# Nanobody substitutions against a Brachybacterium multidrug ABC transporter ATPase

Target, a multidrug ABC transporter ATPase from Brachybacterium: MSPRSQPADPVTGSDPPAVQFDGIGVVRDEAVLLLEATGSVDSGGILAVTGPNGAGKTTLLCTVAGILEPTSGQVRVNGRVPDDRDRAFRRSLAALIGPPQTARDLTIAEHLQFIAATWGARAGQAREKAGELLAELDIAQLGSRYPHELSSGQTQLASIALTLARPFDVLVLDEPEQRLDPDRLGLVIAALQRRTHEGAALMIASHSPRLVDELATDVLEIDW

Starting nanobody binder, numbered sequentially rather than by an antibody scheme: EVQLLESGGGEVQPGGSLRLSCAASGFTISDNTMSWYRQAPGKQREWVSVIALGDVTFYAESVKGRFTISRDNAKNTLYLQMSSLRAEDTAVYYCAKLKDPDEPSFNESSYYWGQGTLVTVKP

Structure prediction before any mutation:
Amino acid sequence: MSPRSQPADPVTGSDPPAVQFDGIGVVRDEAVLLLEATGSVDSGGILAVTGPNGAGKTTLLCTVAGILEPTSGQVRVNGRVPDDRDRAFRRSLAALIGPPQTARDLTIAEHLQFIAATWGARAGQAREKAGELLAELDIAQLGSRYPHELSSGQTQLASIALTLARPFDVLVLDEPEQRLDPDRLGLVIAALQRRTHEGAALMIASHSPRLVDELATDVLEIDW
Amino acid sequence: EVQLLESGGGEVQPGGSLRLSCAASGFTISDNTMSWYRQAPGKQREWVSVIALGDVTFYAESVKGRFTISRDNAKNTLYLQMSSLRAEDTAVYYCAKLKDPDEPSFNESSYYWGQGTLVTVKP
């Protein structure tokens, strides 16, 4: 695939944002879960979403991931209205919001292989992808473990690996730094940087000043 | 409408073999993730095996090496070849189709279920 030609000014004529949300509000049962949020993130960019607990960070991420329909405003992900029942949308977006679903009787490596196979990998490719993700997060020894055998920090790393195992142009993460010591957080930051260098757009809700400082290309503070 | 019809259950002696079949209609079996589950008397339903897209297969530890999941796409039929059967394999075996083939899951609510076929391994 050829790179897209640009005019003489390389920063002009940019593609539309990978994620764009305009005036997003969510009200459920008379409670305001998110008052109003507007922002965007380009391919290769990272939008950090900050603010106090309960301000609507997770709610915003859920609207982008197609889990929750906004009460007002509009969201587009690569030109599509988010819909987690639409295969094209699910191929374009991966999300870690809350704990992922896991099978008690599959090891962590087998979960990763299963996800890879779902999205087209044959058995050898699936094993290779699983091994690469585990090595990237320095949890290769955990590949033979079952989900209930992991500590909370190990579970968080495995959950991130599971999220990264599927295809995406857009990656949505709710507090990926949770339960991680500084060395483990560093590995996650590096893994996320690699995905943006490959062209992914990231939206990350975070309370970690380090994560925001090291990753974000733009910051949206949600305050109510 | 998704329909799954299991067959091939029966009585067998320890060490014996059986092949279960699941005739599928309303969808194309090769485009979907398919599983076998089982439920022994007085126990919760448990996962046995899955065949994912690309014919990538996984097995519960208790059956690994003894059971083989496969499918015949021309007949739109899922199989479970069981060998070296043991008394603890006695159960109703269910064919299951993952509702959303793009979202791996092992939750019971994520599957359409057949009616089941009884396998009895004599003590």

All structures and outcomes here are computed predictions, and none was tested in the laboratory.

## CDR2 and the target helix

Mutant 1 made the CDR2 substitutions L53H and F58Y, a change predicted to hurt binding severely. In the starting design, L53 lay against target T118, and F58 sat among target L106, E110, Q113 and F114. The mutant could not be placed reliably on the target. Both substitutions added polarity at packing sites, which may have been costly, but their effects could not be separated. The starting design remained the incumbent, the best design so far.

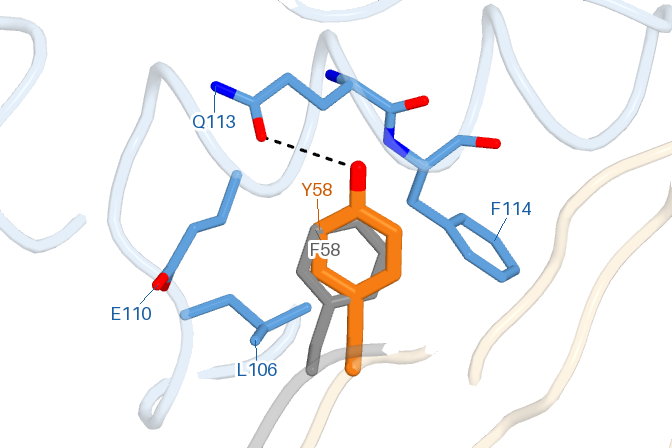
F58Y beside target L106, E110, Q113 and F114, with the old side chain in gray, the new one in orange and target residues in blue. These views use one predicted model apiece and draw its polar contacts as dashes; the text counts only contacts that most of the models share.

For mutant 2, with L53F and V56Y in CDR2 and D102V and N107L in CDR3, the predicted affinity declined. F53 met target G120 instead of T118, and Y56 hydrogen-bonded to target Q113. Uncharged V102 lost the salt bridges to target R87 and R90, while L107 rested against target Q101 without the former hydrogen bond. The binder also shifted, breaking the bridge from its D100 to target R90. These polar losses probably outweighed the new contacts.

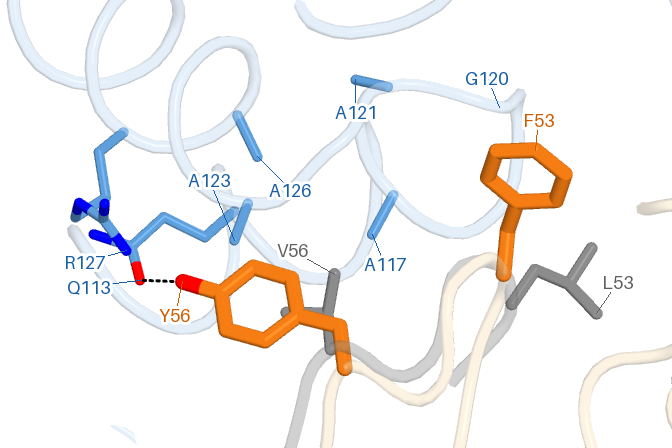
V56Y and L53F near target Q113, A117, G120, A123 and A126.

Mutant 3, carrying A52V in CDR2 and D100Y in CDR3, seemed in the model to bind more strongly than the incumbent. A52 had reached only target F114, whereas valine also covered A117 and T118 on the same helix, although binder L53 slipped away from T118. Y100 traded a salt bridge with target R90 for packing against it. Either the fuller nonpolar fit or the aromatic ring beside arginine could explain the gain. Both substitutions were carried forward.

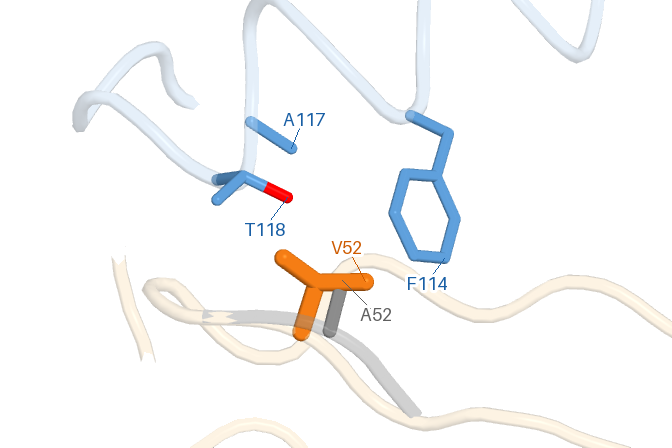
A52V beside target F114, A117 and T118.

Mutant 4 combined V52Y with N107Q. The predicted verdict was a severely impaired binder, with no dependable bound structure. V52 had fitted against target F114, A117 and T118, while N107 only grazed target Q101 in this incumbent. Crowding of the helix by tyrosine was therefore the likelier cause.

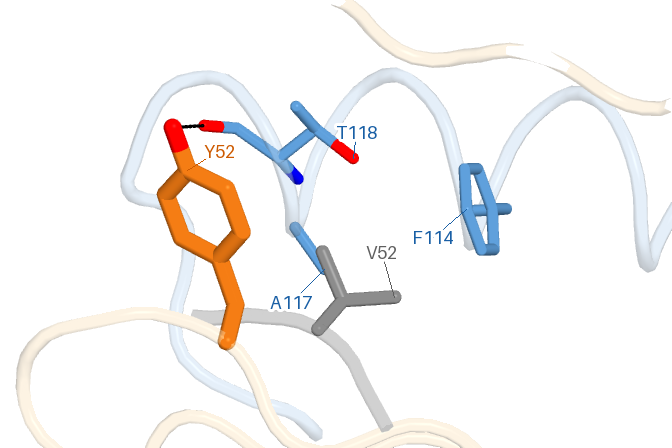
V52Y beside target F114, A117 and T118.

Mutant 5 paired V52Y with P104L in CDR3, and the change was computed to hurt binding badly. P104 had nestled against target F114, I115 and T118, and leucine would add bulk there while relaxing proline's backbone constraint. Again no trustworthy complex emerged. Two large losses sharing V52Y suggested limited room at position 52, though neither isolated that substitution.

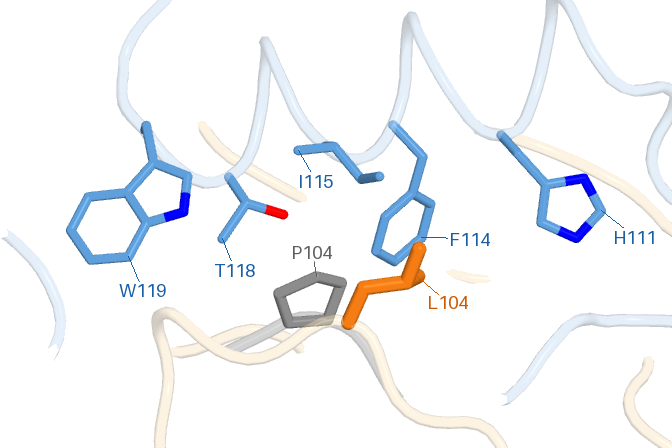
P104L among target H111, F114, I115, T118 and W119.

## CDR3 and the target's arginines

For mutant 6, with V56M, Y100R, D102S and F106I, the modelled affinity fell. M56 extended to target Q113 and A126, and I106 kept the phenylalanine's partners, target A103, L106 and F114. R100 formed a salt bridge with target D84 but brought positive charge close to target R90, while S102 gave up the bridges to target R87 and R90. A more positive loop plausibly suited this basic patch less well.

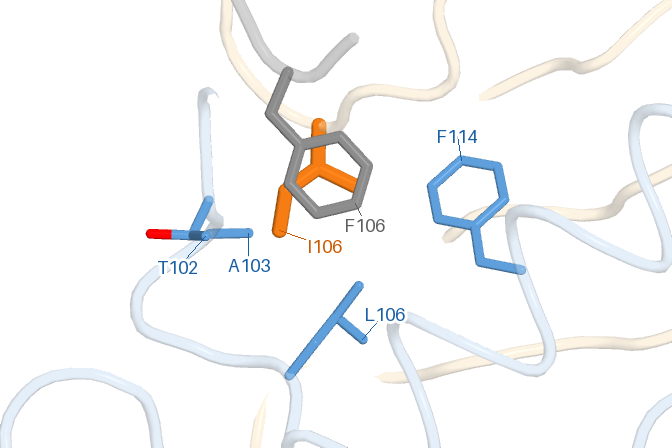
Binder F106I beside target T102, A103, L106 and F114.

Mutant 7, carrying F58V and D102E, appeared in the prediction to bind far less strongly than the incumbent. Its position on the target was too uncertain to read new contacts. Valine removed the ring that had lain against target L106, E110, Q113 and F114. Glutamate kept the negative charge, but its extra length may have disturbed the pairing with target R87 and R90. Either could have been responsible.

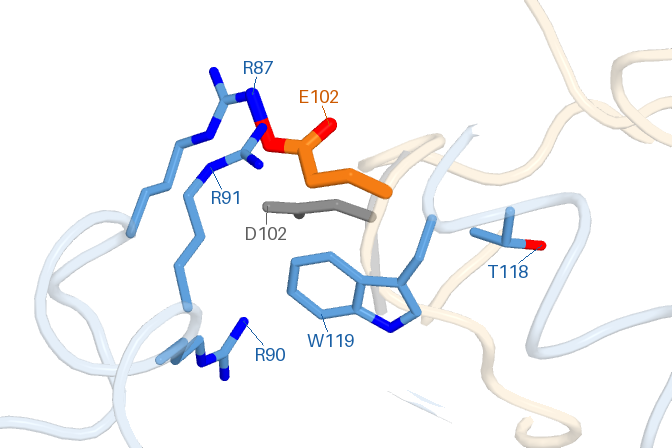
D102E near target R87, R90, T118 and W119.

## The CDR2 tip and the surface around target F114

Mutant 8 introduced L53Y and G54N at the tip of CDR2. The computed verdict was an improved binder. L53 had only brushed the target, and G54 had made no steady contact. Y53 now lay against target T118 and hydrogen-bonded to the backbone of T118 and G120, while N54 bonded to the backbone of target A117 and A121. The target helix gives way to a loop here, and helix ends expose carbonyls, which probably suited these hydrogen-bond donors. Both substitutions joined the incumbent.

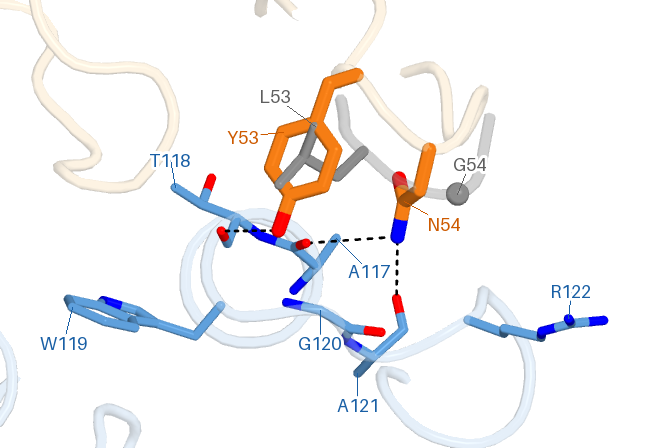
L53Y and G54N beside target A117, T118, G120 and A121.

Mutant 9 made the substitutions V50A, N54M, D102I and F106W, which together were predicted to weaken binding. A50 still touched target F114, and W106 kept the same neighbours as phenylalanine. M54 leaned on target R122 in place of its backbone hydrogen bonds, and binder Y53 lost its bonds too. I102 stayed against target R90 and W119 but could form no salt bridges. The missing polar interactions offered the simplest explanation.

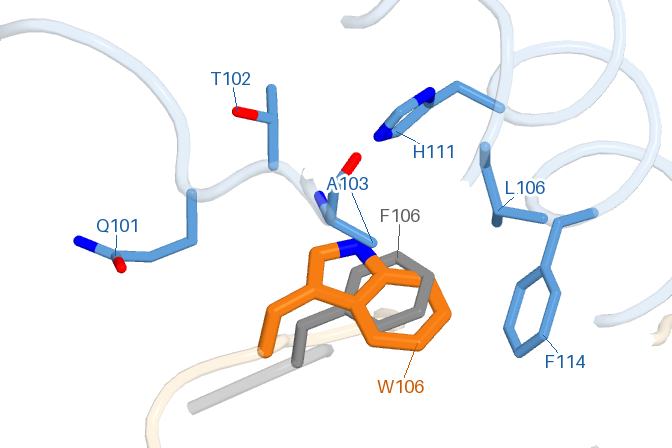
Binder F106W beside target T102, A103, L106 and F114.

For mutant 10, with V50L, V52I, Y59H and E103Q, the expected affinity held about steady, and the incumbent was kept. L50 remained on target F114, I52 covered target F114, A117 and T118, and position 59 stayed peripheral. Q103 still lay against target R90 but lost the salt bridges to R90 and R166. Either those bridges contributed little, or the larger aliphatic side chains made up for them.

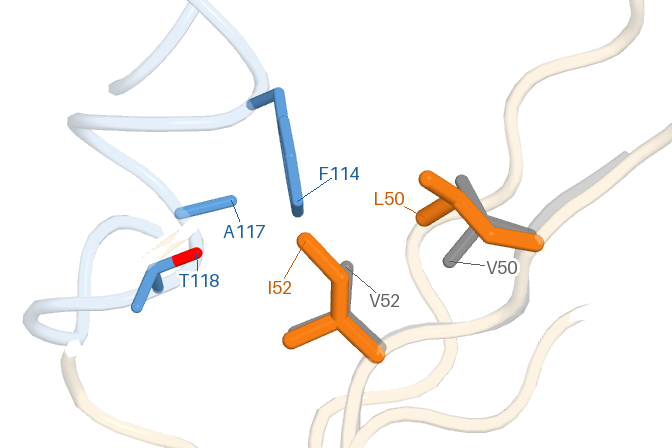
V52I and V50L beside target F114, A117 and T118.

Mutant 11, carrying F58I and F106Y, seemed by computation to bind less strongly than the incumbent. I58 retained target E110, Q113 and F114 as partners, and Y106 added target H111, so the local contacts did not explain the decline. Elsewhere, binder E61 lost a hydrogen bond to target Y146 and came near the like-charged target E110, which may have contributed.

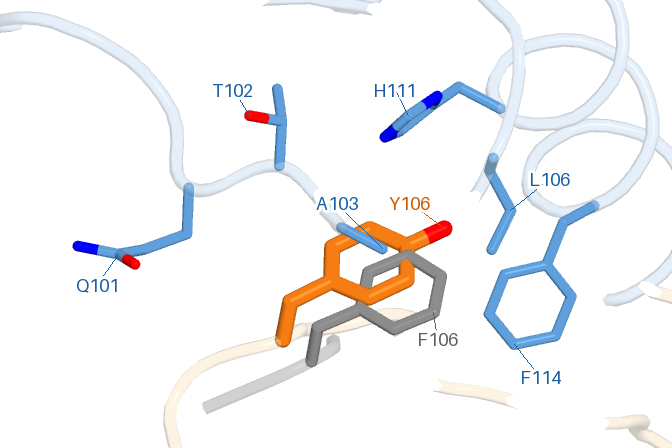
Binder F106Y among target T102, A103, L106, H111 and F114.

Mutant 12 combined N54L with D102A. The modelled verdict was an impaired binder. Like methionine before it, L54 rested on target R122, and the hydrogen bonds from binder positions 53 and 54 to the target backbone vanished. A102 kept only its packing against target W119, losing the bridges to target R87 and R90. This echoed mutant 9, again without showing which position mattered more.

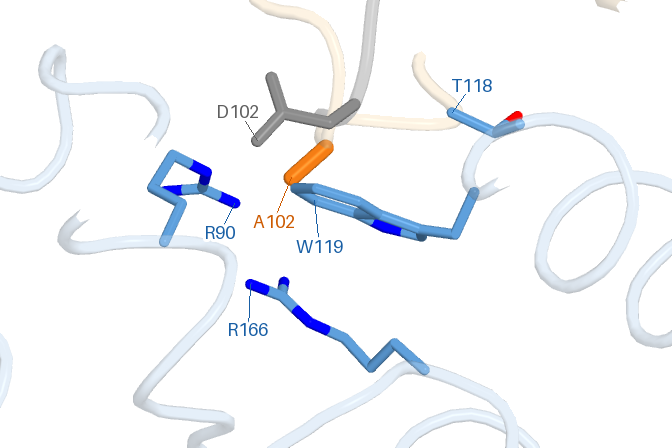
D102A near target R90, T118, W119 and R166, with the old binder superimposed on the new pose.

## CDR3 between target F114 and R166

Mutant 13 reworked CDR3 with Y100F, E103T, P104N and F106L, a change predicted to help binding. F100 kept the packing against target R85 and R90 without a hydroxyl. Positions 103 and 104 roughly exchanged roles. T103 left the arginines to lie against target F114 and T118, making backbone hydrogen bonds with T118 and W119, while N104 left proline's site on the helix and hydrogen-bonded to target R166. Binder L106 kept a smaller footprint, on target A103 and F114. The rearranged loop may have fitted better as a whole, and all four substitutions were carried forward.

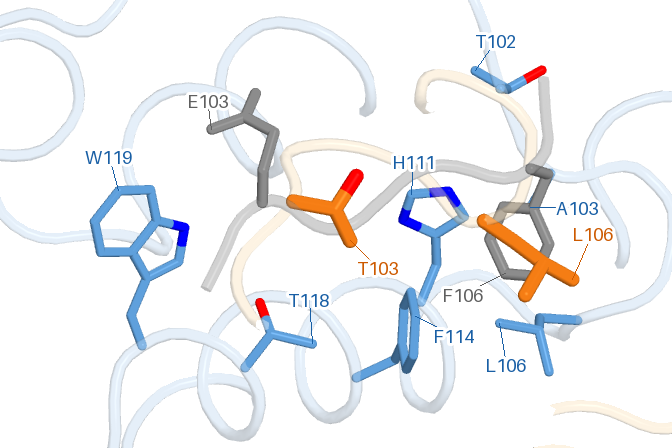
Binder F106L and E103T near target A103, F114, T118 and W119.

For mutant 14, with Y53I, N54I, D102L and T103Y, the predicted affinity dropped sharply, and no bound arrangement could be assigned with confidence. The isoleucines removed the side-chain donors that had engaged the target backbone, and leucine removed the charge facing target R87 and R90. Tyrosine also put a large ring where threonine had fitted against the helix. Any of these could have contributed.

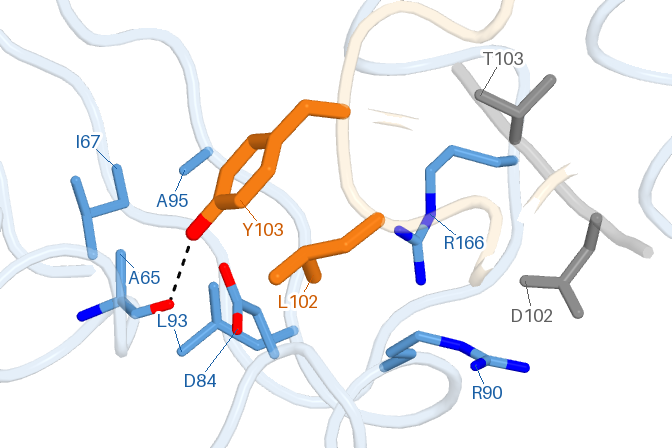
T103Y and D102L with target D84, R90, L93 and R166, the old binder superimposed on the new pose.

Mutant 15, carrying N104T and L106F, appeared in the model to bind far less strongly than the incumbent. T104 touched target R166 without asparagine's hydrogen bond. Binder F106 spread over more of the target, including H111 and I115, and gained a backbone hydrogen bond with target Q101. The lost bond to R166 may have mattered, but the contacts did not account for so large a decline. Earlier incumbents had carried F106, so any cost of that ring probably depended on the surrounding loop.

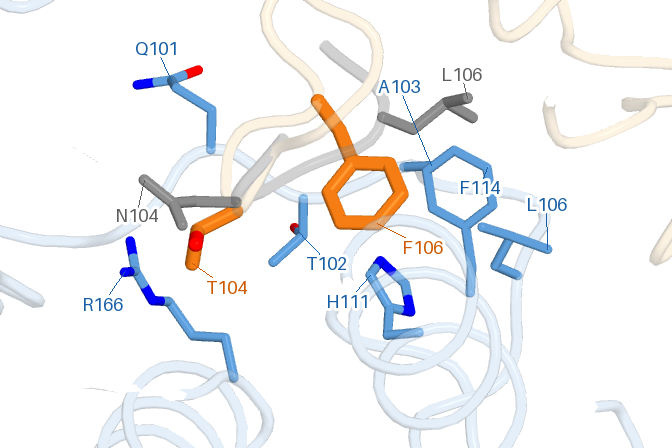
Binder L106F and N104T near target Q101, A103, H111, F114 and R166.

## The whole interface

The best design was mutant 13, which was predicted to bind far better than the starting nanobody and had a confidently modelled interface. It carried A52V, L53Y, G54N, D100F (by way of tyrosine), E103T, P104N and F106L.

Its sequence: EVQLLESGGGEVQPGGSLRLSCAASGFTISDNTMSWYRQAPGKQREWVSVIVYNDVTFYAESVKGRFTISRDNAKNTLYLQMSSLRAEDTAVYYCAKLKFPDTNSLNESSYYWGQGTLVTVKP

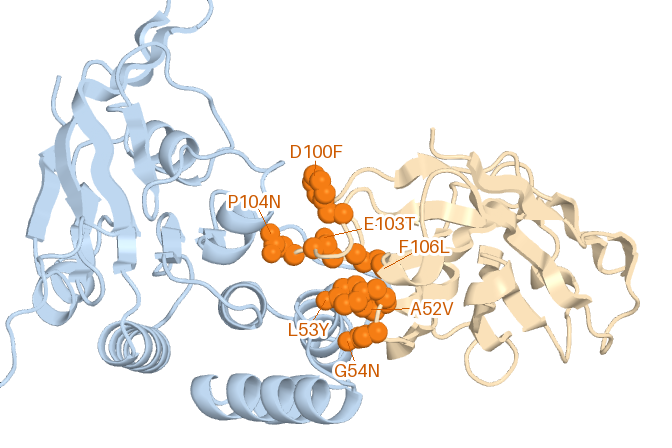
The whole final complex, with the target in pale blue, the binder in pale orange and side chains that differ from the start as orange spheres.

The predictions favored a binder that covered the target helix around F114 with nonpolar side chains and made polar contacts at the edges. On the binder, that meant modest aliphatic residues at 50, 52 and 56 and phenylalanine at 58, with framework W47 against target D105 and L106 and framework K64 paired with target E110. At the helix end, they favored hydrogen-bond donors, Y53 and N54. In CDR3, they favored an aromatic ring at 100, aspartate at 102 for target R87 and R90, and T103, N104 and L106 as a set.

The predictions disfavored tyrosine at 52, nonpolar replacements for N54, and substitutions of F58 or D102. Every mutant that replaced D102 fared worse, even the one that kept its charge. Because substitutions always came in groups, each of these preferences was inferred from combinations and not from a single change.